# Side-chain replacements in an antibody Fv modelled against a DUF2203 family protein

The starting design was an antibody Fv, comprising heavy chain (HC) and light chain (LC) variable domains, with no reliably defined position on its target, a bacterial DUF2203 family protein. All structures and binding outcomes described here were computed, not measured.

Target sequence: MPRDALRWTIETAHAMLPEIRTRTAAAVSAAVRTLSERAGAEDSEHAAIDARLRAEIGRWTREMEALGVEVKGLWLVDFDNGSGYFCWKWPEEHLGWYHGYEDGFSGRVPIQ

Starting design: VH: EVQLVESGGGLVQPKGSLKLSCAASGFTLSDSTMNWVRQAPGKGLEWVARISSKSDSYVTYYADSVKDRFTISRDDSQSMLYLQMNNLKTEDTAMYYCVRSEDDYWGQGTSVTVSS VL: DIQMTQSPASLSASVGETVTITCRASGNLHLELAWFQQKQGKSPQLLVYNVVLLADGVPSRFSGSGSGTQYSLKINSLQPEDFGSYYCQHHDETSRTFGGGTKLEIK

Predicted starting complex, target first:
């Protein structure tokens, strides 16, 4: 089976996190602005604004995948290290969590 | 066409066991994250359990109210999702729904009554 | 652990009226909020996801709004088929937390 996913070390994941956080913060801010615009818009404008929100979330997803992380939910990425995942979700400031392939987000433990 | 059909509900005594099934068709079950959600008579919705897709390694999650008593499982080759319910309590009386996470597609439900 | 408080618990309205249902979260949901409709005797159906995005086939008289901790579902010009129960839901990767529901009844 081909394995073309980037394999992360704790060091390379820490080095990438500022970029992931910056792009995610920008995407969250854009989404919040789009929602604010929608609140003041006429019903006839909702479809176009909603299409823009959908595109903003999709762009964020593709950007994360292009950086080599797996998107596991809205604002949630995993760094595959070959035996499990380093796990990050907005607005966490640090890459502080790990879970095995079998454990998922709720089973994550502190990286130590 | 996507279909989710629950079965296996019925009347059971407290402390008894019951296994619910959900037959999936119209999509590849192994690609999907699946849930059980229940609704007690006249009450709101309560999420019960989740099992992730094959690519996410079939990780299971449970609501605190059912943890250690219920087990979610799947047989992707037969396109089946299951909920094994042990040590049943009257509070478990509800309609149980099989739910696909990706687009929140719900089955029609199967009724479980836990009564003496 | 996010808790969801939905209000009102019940609401009576006439066909043609506009109603608003609110949902308050104990923390920022970061756009992870959905609305479901459950008609009498039927399974719930997704109406809105990511706060404002209508699910396929949902008429435009349904409109979600909000951000942070406060969210609303507005139903313009109620139709006979809109009566039933409505639930907000926070979804994250481990659980799905529903609000307590709002029963919308014909006046």
């Amino acid at each position: 089976m081909p394995r073309d996913a980037l394999r992360w070390t704790i060091e390379t994941a820490h080095a990438m996190l500022p970029e992931i956080r910056t792009r995610t913060a920008a995407a969250v801010s854009a989404a919040v602005r789009t929602l604010s615009e929608r609140a003041g818009a006429e019903d006839s404008e909702h479809a176009a604004i909603d299409a823009r929100l959908r595109a903003e979330i999709g762009r964020w997803t593709r950007e994360m995948e292009a950086l080599g992380v797996e998107v596991k939910g809205l604002w949630l990425v995993d760094f595959d290290n070959g035996s499990g995942y380093f796990c990050w979700k907005w607005p966490e400031e640090h890459l502080g969590w790990y879970h095995g392939y079998e454990d998922g987000f709720s089973g994550r433990v502190p990286i130590q | 066409e996507v279909q989710l059909v629950e079965s296996g509900g019925g009347l059971v005594q407290p402390k008894g066991s019951l296994k619910l099934s959900c037959a999936a068709s119209g999509f590849t079950l192994s690609d999907s994250t699946m849930n059980w959600v229940r609704q007690a008579p006249g009450k709101g919705l309560e999420w019960v359990a989740r099992i992730s897709s094959k690519s996410d390694s079939y990780v299971t999650y449970y609501a605190d109210s059912v943890k250690d008593r219920f087990t979610i499982s799947r047989d992707d080759s037969q396109s089946m999702l299951y909920l094994q319910m042990n040590n049943l309590k009257t509070e478990d009386t509800a309609m149980y729904y099989c739910v696909r996470s990706e687009d929140d597609y719900w089955g029609q439900g199967t009724s479980v009554t836990v009564s003496s | 652990d996010i808790q969801m408080t939905q209000s009102p618990a019940s609401l009576s309205a006439s066909v043609g009226e506009t109603v608003t249902i609110t949902c308050r979260a104990s923390g920022n949901l970061h756009l992870e909020l959905a609305w479901f409709q459950q008609k009498q005797g039927k399974s719930p159906q997704l109406l809105v996801y990511n706060v404002v995005l209508l699910a396929d086939g949902v008429p435009s008289r349904f409109s979600g709004s909000g951000s942070g901790t406060q969210y609303s579902l507005k139903i313009n010009s109620l139709q006979p088929e809109d009566f039933g129960s409505y639930y907000c839901q926070h979804h994250d990767e481990t659980s799905r937390t529903f609000g307590g529901g709002t029963k919308l009844e014909i006046k």

Numbering runs sequentially along each chain. Binder residues carry HC or LC, and all others belong to the target. Each design was compared with the current lead, initially the starting design.

## LC Leu53 to Ser

LC Leu53, in CDR-L2, had no assignable contacts in the unsettled starting complex. Replacing it with Ser was predicted to be a setback. The pose remained uncertain, so the loss of hydrophobic surface is only a tentative explanation.

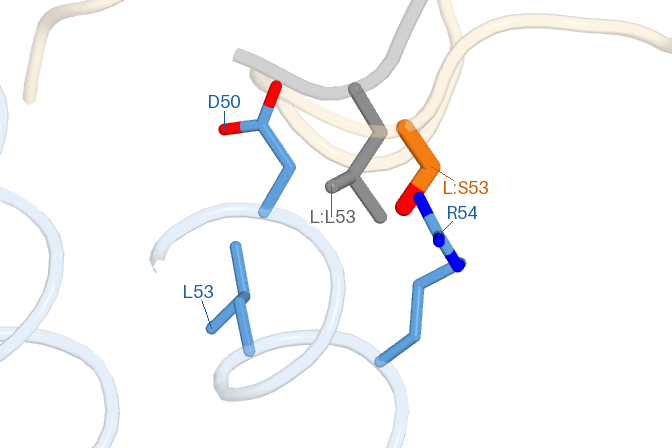
LC Leu53 to Ser near target Asp50, Leu53 and Arg54, with the old side chain gray, the new one orange and target residues blue. The close-ups each come from a single predicted structure, whose polar contacts are dashed; only those that persist from model to model count as bonds in the text.

## LC Thr94 to Asp

The partners of LC Thr94, in CDR-L3, were likewise unknown. Predicted binding of the Asp variant was on a par with the current lead. The new residue touched Ser106 and hydrogen-bonded to it, but was not retained.

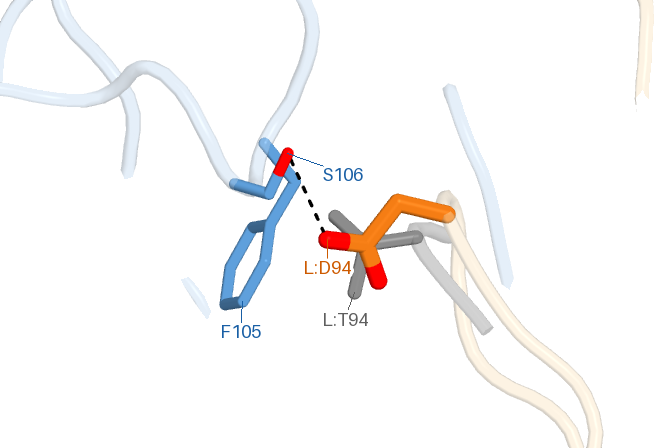
LC Thr94 to Asp, with target Phe105 and Ser106.

## HC Val59 to Thr

HC Val59, in CDR-H2, also lacked defined contacts. With Thr, the modelled complex seemed just as tightly bound. Exchanging a methyl for a hydroxyl preserved the branched shape and left the pose unresolved.

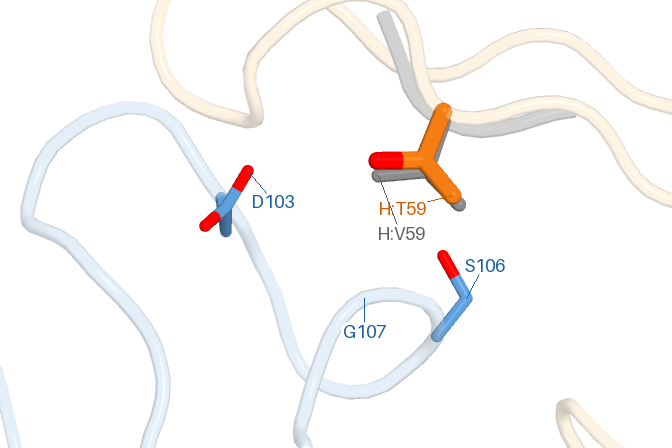
HC Val59 to Thr near target Asp103, Ser106 and Gly107, with the old binder laid onto the new pose.

## HC Ser55 to Lys

HC Ser55, another CDR-H2 residue without known partners, was changed to Lys. The replacement benefited predicted binding, and this design became the current lead. The complex now had a defined pose, with a backbone hydrogen bond between HC Lys55 and Arg3. The added positive charge may have suited the nearby Glu70, although no salt bridge was seen.

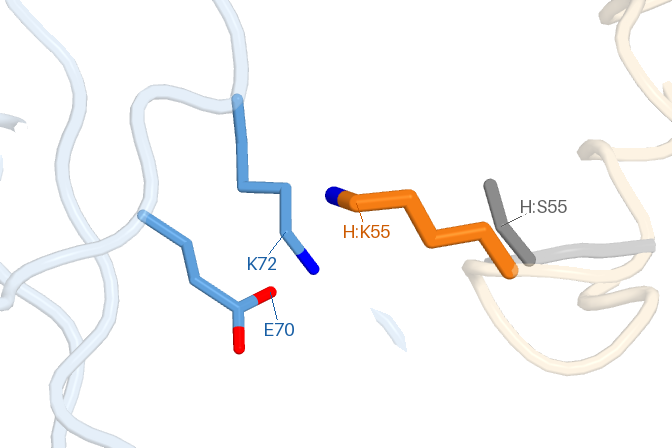
HC Ser55 to Lys, with target Glu70 and Lys72.

## LC Asp92 to Asn

LC Asp92, in CDR-L3, only grazed Lys89. The change to Asn was likely a wash for predicted binding. The amide kept that marginal contact, while HC Ser57 lost a hydrogen bond to Arg3. The negative charge apparently contributed little.

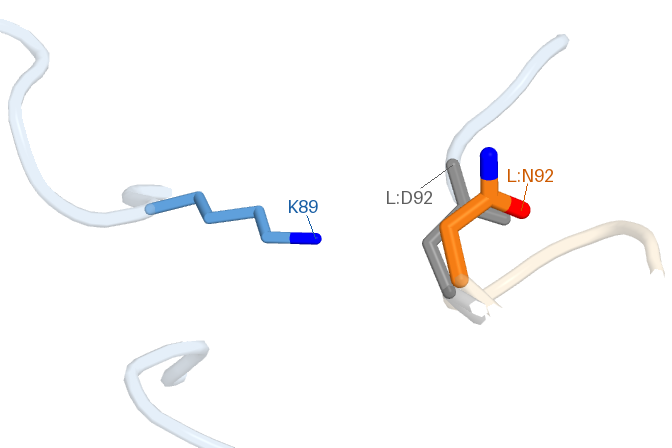
LC Asp92 to Asn, with target Lys89.

## LC Leu54 to Tyr

LC Leu54, in CDR-L2, made minimal contact with Arg54. The Tyr variant showed a loss in predicted binding relative to the current lead. Its pose was uncertain, perhaps because the larger ring disturbed the loop.

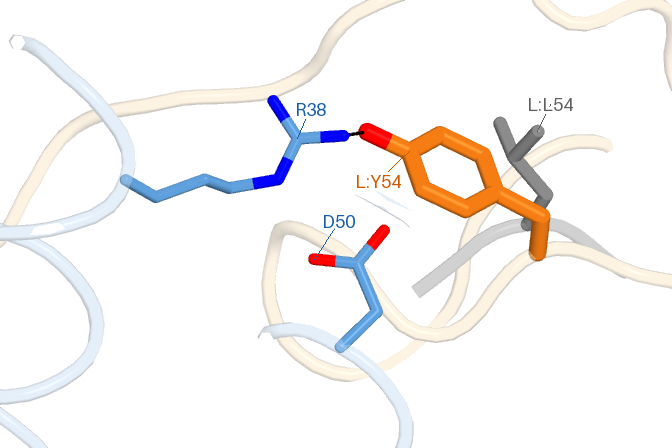
LC Leu54 to Tyr, with target Arg38 and Asp50.

## LC Asp92 to Trp

LC Asp92, still brushing Lys89, was next replaced with Trp. The modelled complex seemed more loosely bound and could no longer be placed reliably. Since Asn had been tolerated, the bulk of the indole was a more plausible cause than the loss of charge.

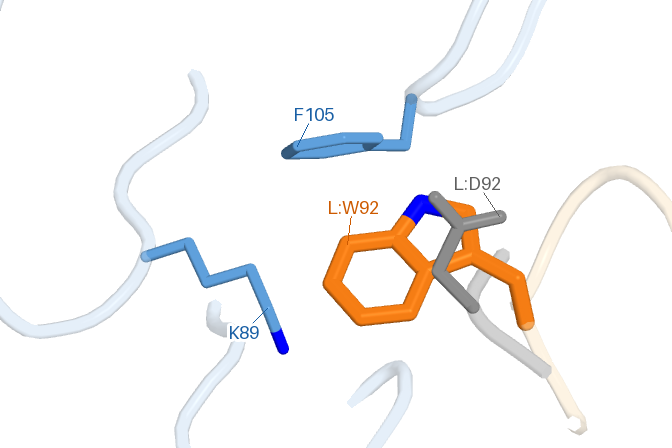
LC Asp92 to Trp, with target Lys89 and Phe105.

## LC Tyr49 to Trp

The framework residue LC Tyr49 hydrogen-bonded to Arg54. Its replacement with Trp was very harmful to predicted binding, and no dependable pose emerged. Trp is wider and lacks the hydroxyl that can accept a hydrogen bond from arginine, and either difference could have mattered.

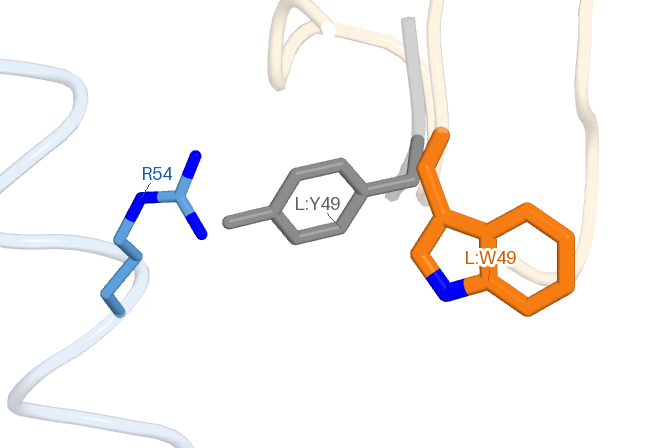
LC Tyr49 to Trp, with target Arg54.

## HC Asp56 to Ile

HC Asp56, in CDR-H2, lay against Lys72 and formed a salt bridge with it, while sitting close to the similarly charged Glu70. Ile was predicted to be a setback, and the pose became uncertain. Attraction to Lys72 may have outweighed any repulsion from Glu70, though the branched, nonpolar side chain could also have fitted poorly.

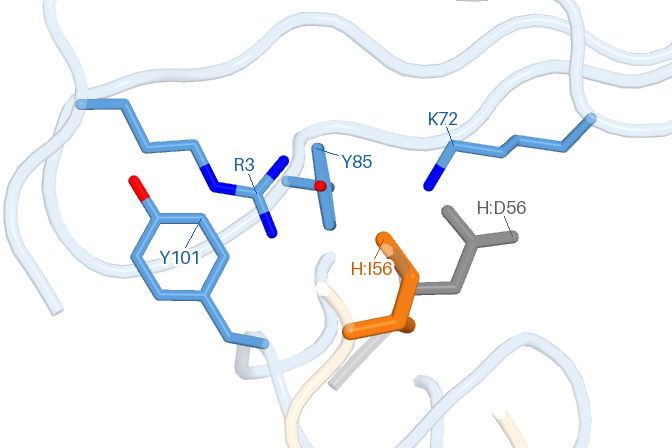
HC Asp56 to Ile near target Arg3, Lys72, Tyr85 and Tyr101, with the variant laid onto the earlier design's pose.

## LC Val51 to Tyr

LC Val51, in CDR-L2, rested on the helical residue Leu35. Computed binding of the Tyr variant fell far below that of the current lead. No reliable pose was found, suggesting that a space suited to a small aliphatic group could not accommodate the ring.

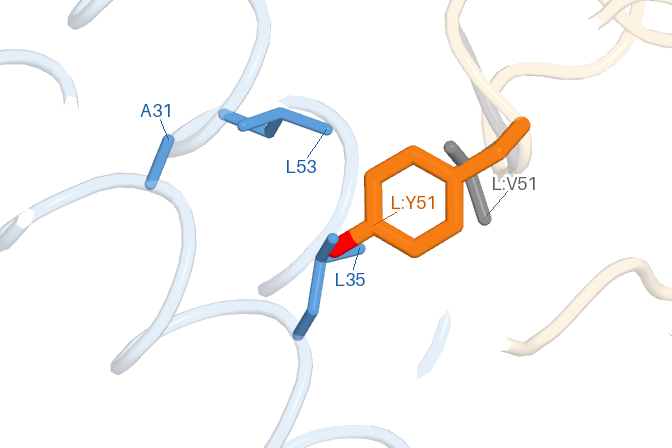
LC Val51 to Tyr near target Ala31, Leu35 and Leu53, with the variant laid onto the earlier design's pose.

## LC Thr94 to Asp alongside HC Lys55

In the current lead, LC Thr94 contacted both Phe105 and Ser106. With Asp, the modelled complex seemed about as tightly bound. The new residue touched only Ser106. Elsewhere, HC Asp56 lost its packing on Lys72 and its unfavorable proximity to Glu70, and HC Ser57 lost its bond to Arg3. Asp had thus offered no advantage in either background.

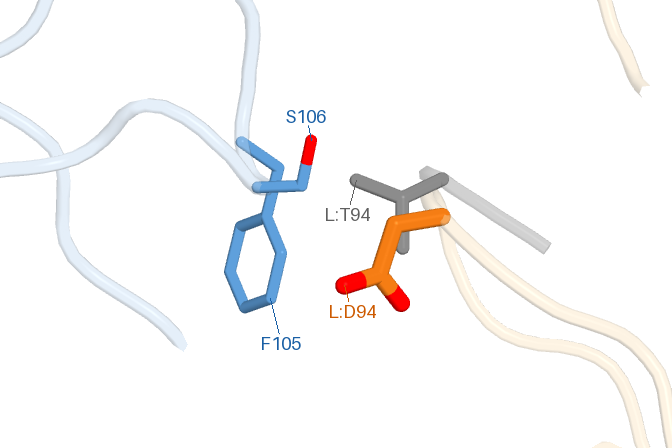
LC Thr94 to Asp, with target Phe105 and Ser106.

## LC His30 to Ile

LC His30, in CDR-L1, made a backbone hydrogen bond with Trp75 and lay against Trp90 and Pro91. Replacing it with Ile was beneficial for predicted binding, and the design became the current lead.

LC Ile30 packed against Trp75, its neighbor LC Leu31 gained contacts with Ile57 and Trp75, and HC Tyr61 formed a hydrogen bond to the Phe105 backbone. Better seating of the loop on this hydrophobic surface probably outweighed the losses, which included the histidine's contacts and those of LC Glu32, namely packing on Leu74 and a salt bridge with Lys89.

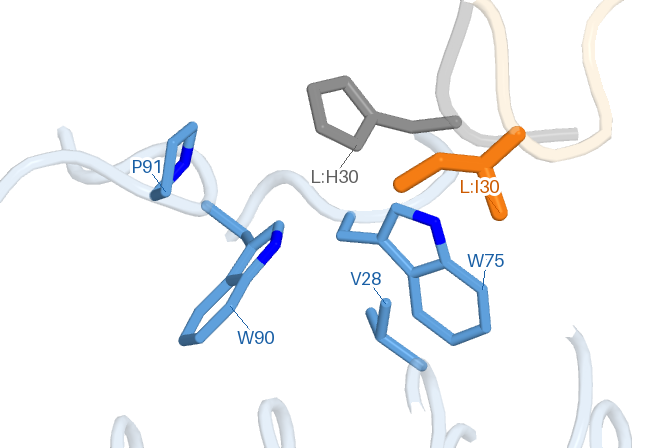
LC His30 to Ile, with target Val28, Trp75, Trp90 and Pro91.

## LC Val52 to Leu

LC Val52, in CDR-L2, sat against Leu35 and Arg38. Leu was predicted to be an improvement and was carried forward. It kept both contacts and also reached the target's Leu53, while LC Ser67 came to touch Leu35. LC Gly64 lost a backbone hydrogen bond with Arg38, and LC Glu93 lost packing on Lys89. The longer side chain probably filled the space between the helical residues more completely.

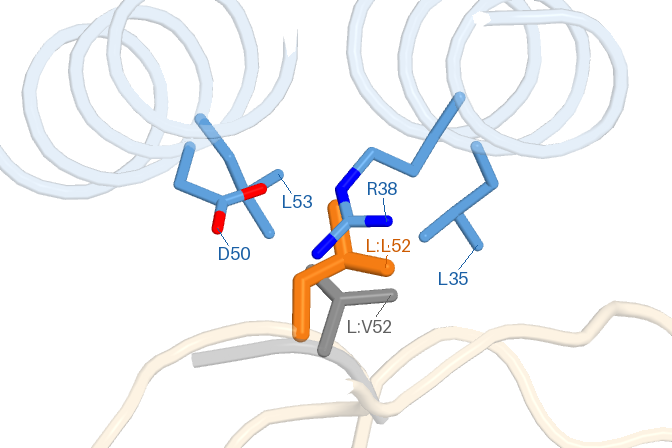
LC Val52 to Leu, with target Leu35, Arg38, Asp50 and Leu53.

## HC Ser52 to Leu

HC Ser52, in CDR-H2, had no persistent contact with the target. The Leu variant showed a gain in predicted binding and became the current lead. The new side chain made no lasting contact either, so the contacts did not explain the result. An indirect effect on loop shape was possible.

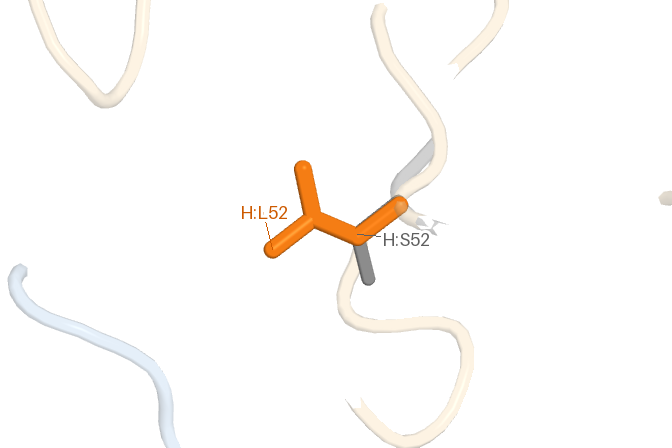
HC Ser52 to Leu, with no target residue close enough to be drawn.

## HC Asp104 to Gly

HC Asp104, in CDR-H3, did not consistently touch the target. With Gly, the modelled complex seemed just as tightly bound, and the lead was unchanged. The glycine also stayed out of contact. HC Asp56 moved away from Glu70, while packing was lost between HC Ser57 and Tyr101 and between LC Leu31 and Ala31. These shifts may have offset one another.

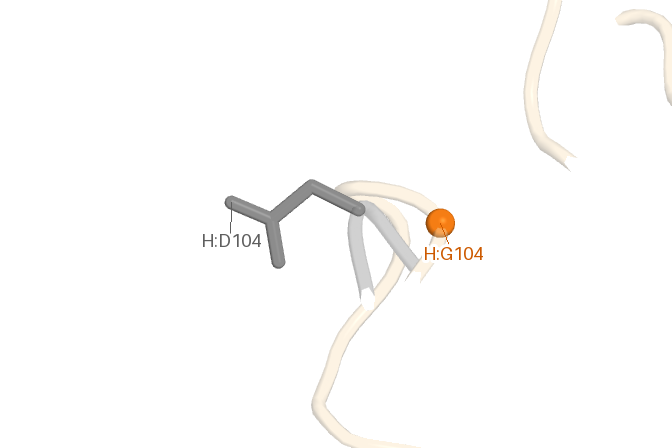
HC Asp104 to Gly, with no target residue close enough to be drawn.

## HC Ser57 to Arg

HC Ser57, in CDR-H2, hydrogen-bonded to the Tyr101 backbone and lay against Tyr101 and Glu102. Replacement with Arg was inconsequential for predicted binding and was not kept. The arginine retained only the packing on Tyr101 and formed no ion pair with Glu102. HC Asp56 also lost its salt bridge with Lys72, suggesting that this bridge was not indispensable in this background.

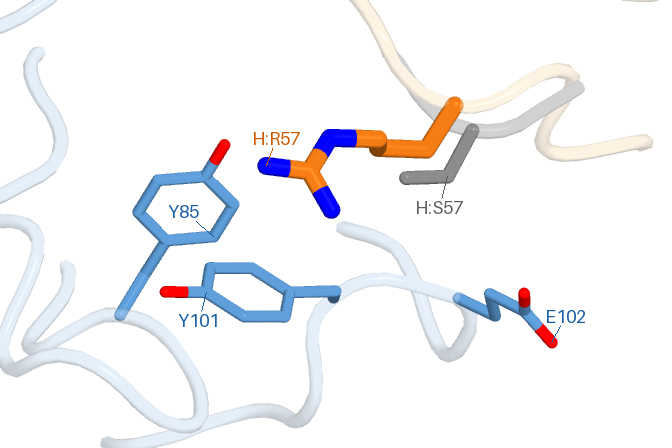
HC Ser57 to Arg, with target Tyr85, Tyr101 and Glu102.

## LC Glu32 to Met

LC Glu32, in CDR-L1, by now only skimmed Leu74. Met was predicted to be a setback, even though it packed against that residue. The contacts did not account for the loss, although the negative charge may have been useful in the vicinity of Lys89.

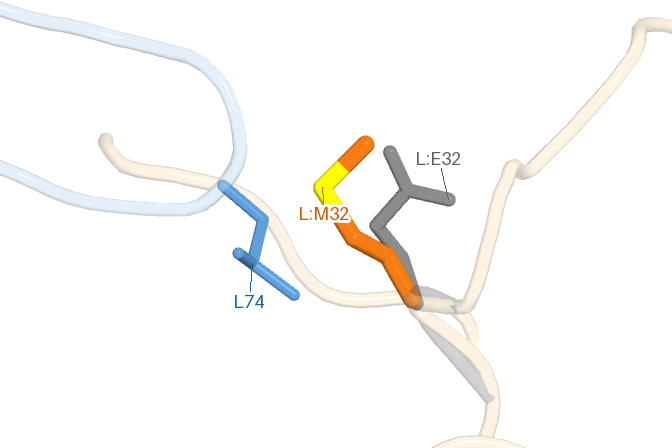
LC Glu32 to Met, with target Leu74.

## The final design

The best design combined HC Ser55 to Lys, LC His30 to Ile, LC Val52 to Leu and HC Ser52 to Leu. It was predicted to bind far better than the starting design, and its modelled interface was well defined.

Final design: VH: EVQLVESGGGLVQPKGSLKLSCAASGFTLSDSTMNWVRQAPGKGLEWVARILSKKDSYVTYYADSVKDRFTISRDDSQSMLYLQMNNLKTEDTAMYYCVRSEDDYWGQGTSVTVSS VL: DIQMTQSPASLSASVGETVTITCRASGNLILELAWFQQKQGKSPQLLVYNVLLLADGVPSRFSGSGSGTQYSLKINSLQPEDFGSYYCQHHDETSRTFGGGTKLEIK

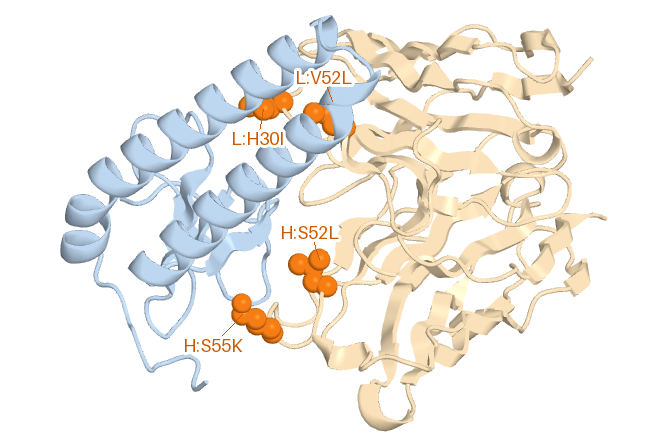
The whole final complex, with the target pale blue, the binder pale orange and side chains that differ from the start as orange spheres.

## What the target wants from a binder

The predictions favored aliphatic side chains against the target's helices and the adjoining Leu74–Trp75 loop. LC Ile30 covered Val28 and Trp75, while LC Leu31 contacted Ala31, Leu35, Leu53, Ile57, Leu74 and Trp75. CDR-L2 extended this surface, with a small LC Val51 on Leu35, a longer LC Leu52 reaching Leu35, Arg38 and Leu53, and LC Leu53 against Asp50, Leu53 and Arg54.

Around this patch, the models favored matched polar partners, chiefly LC Tyr49 for Arg54 and the acidic HC Asp56 for Lys72. Contacts that were not tested by replacement included the salt bridges from LC Glu93 to Lys89 and LC Lys74 to Asp43, and the hydrogen bonds from LC Ser63 to Arg38 and HC Tyr61 to the Phe105 backbone. HC Ser57, HC Val59 and LC Thr94 lined the loop from Tyr101 to Phe105, where the replacements tried made little difference. HC Lys55 and HC Leu52 were favored despite having no steady contacts in the final interface.

The predictions argued against larger aromatic residues at LC positions 49, 51, 54 and 92, against Ser in place of LC Leu53, and against exchanging HC Asp56 or LC Glu32 for hydrophobic side chains.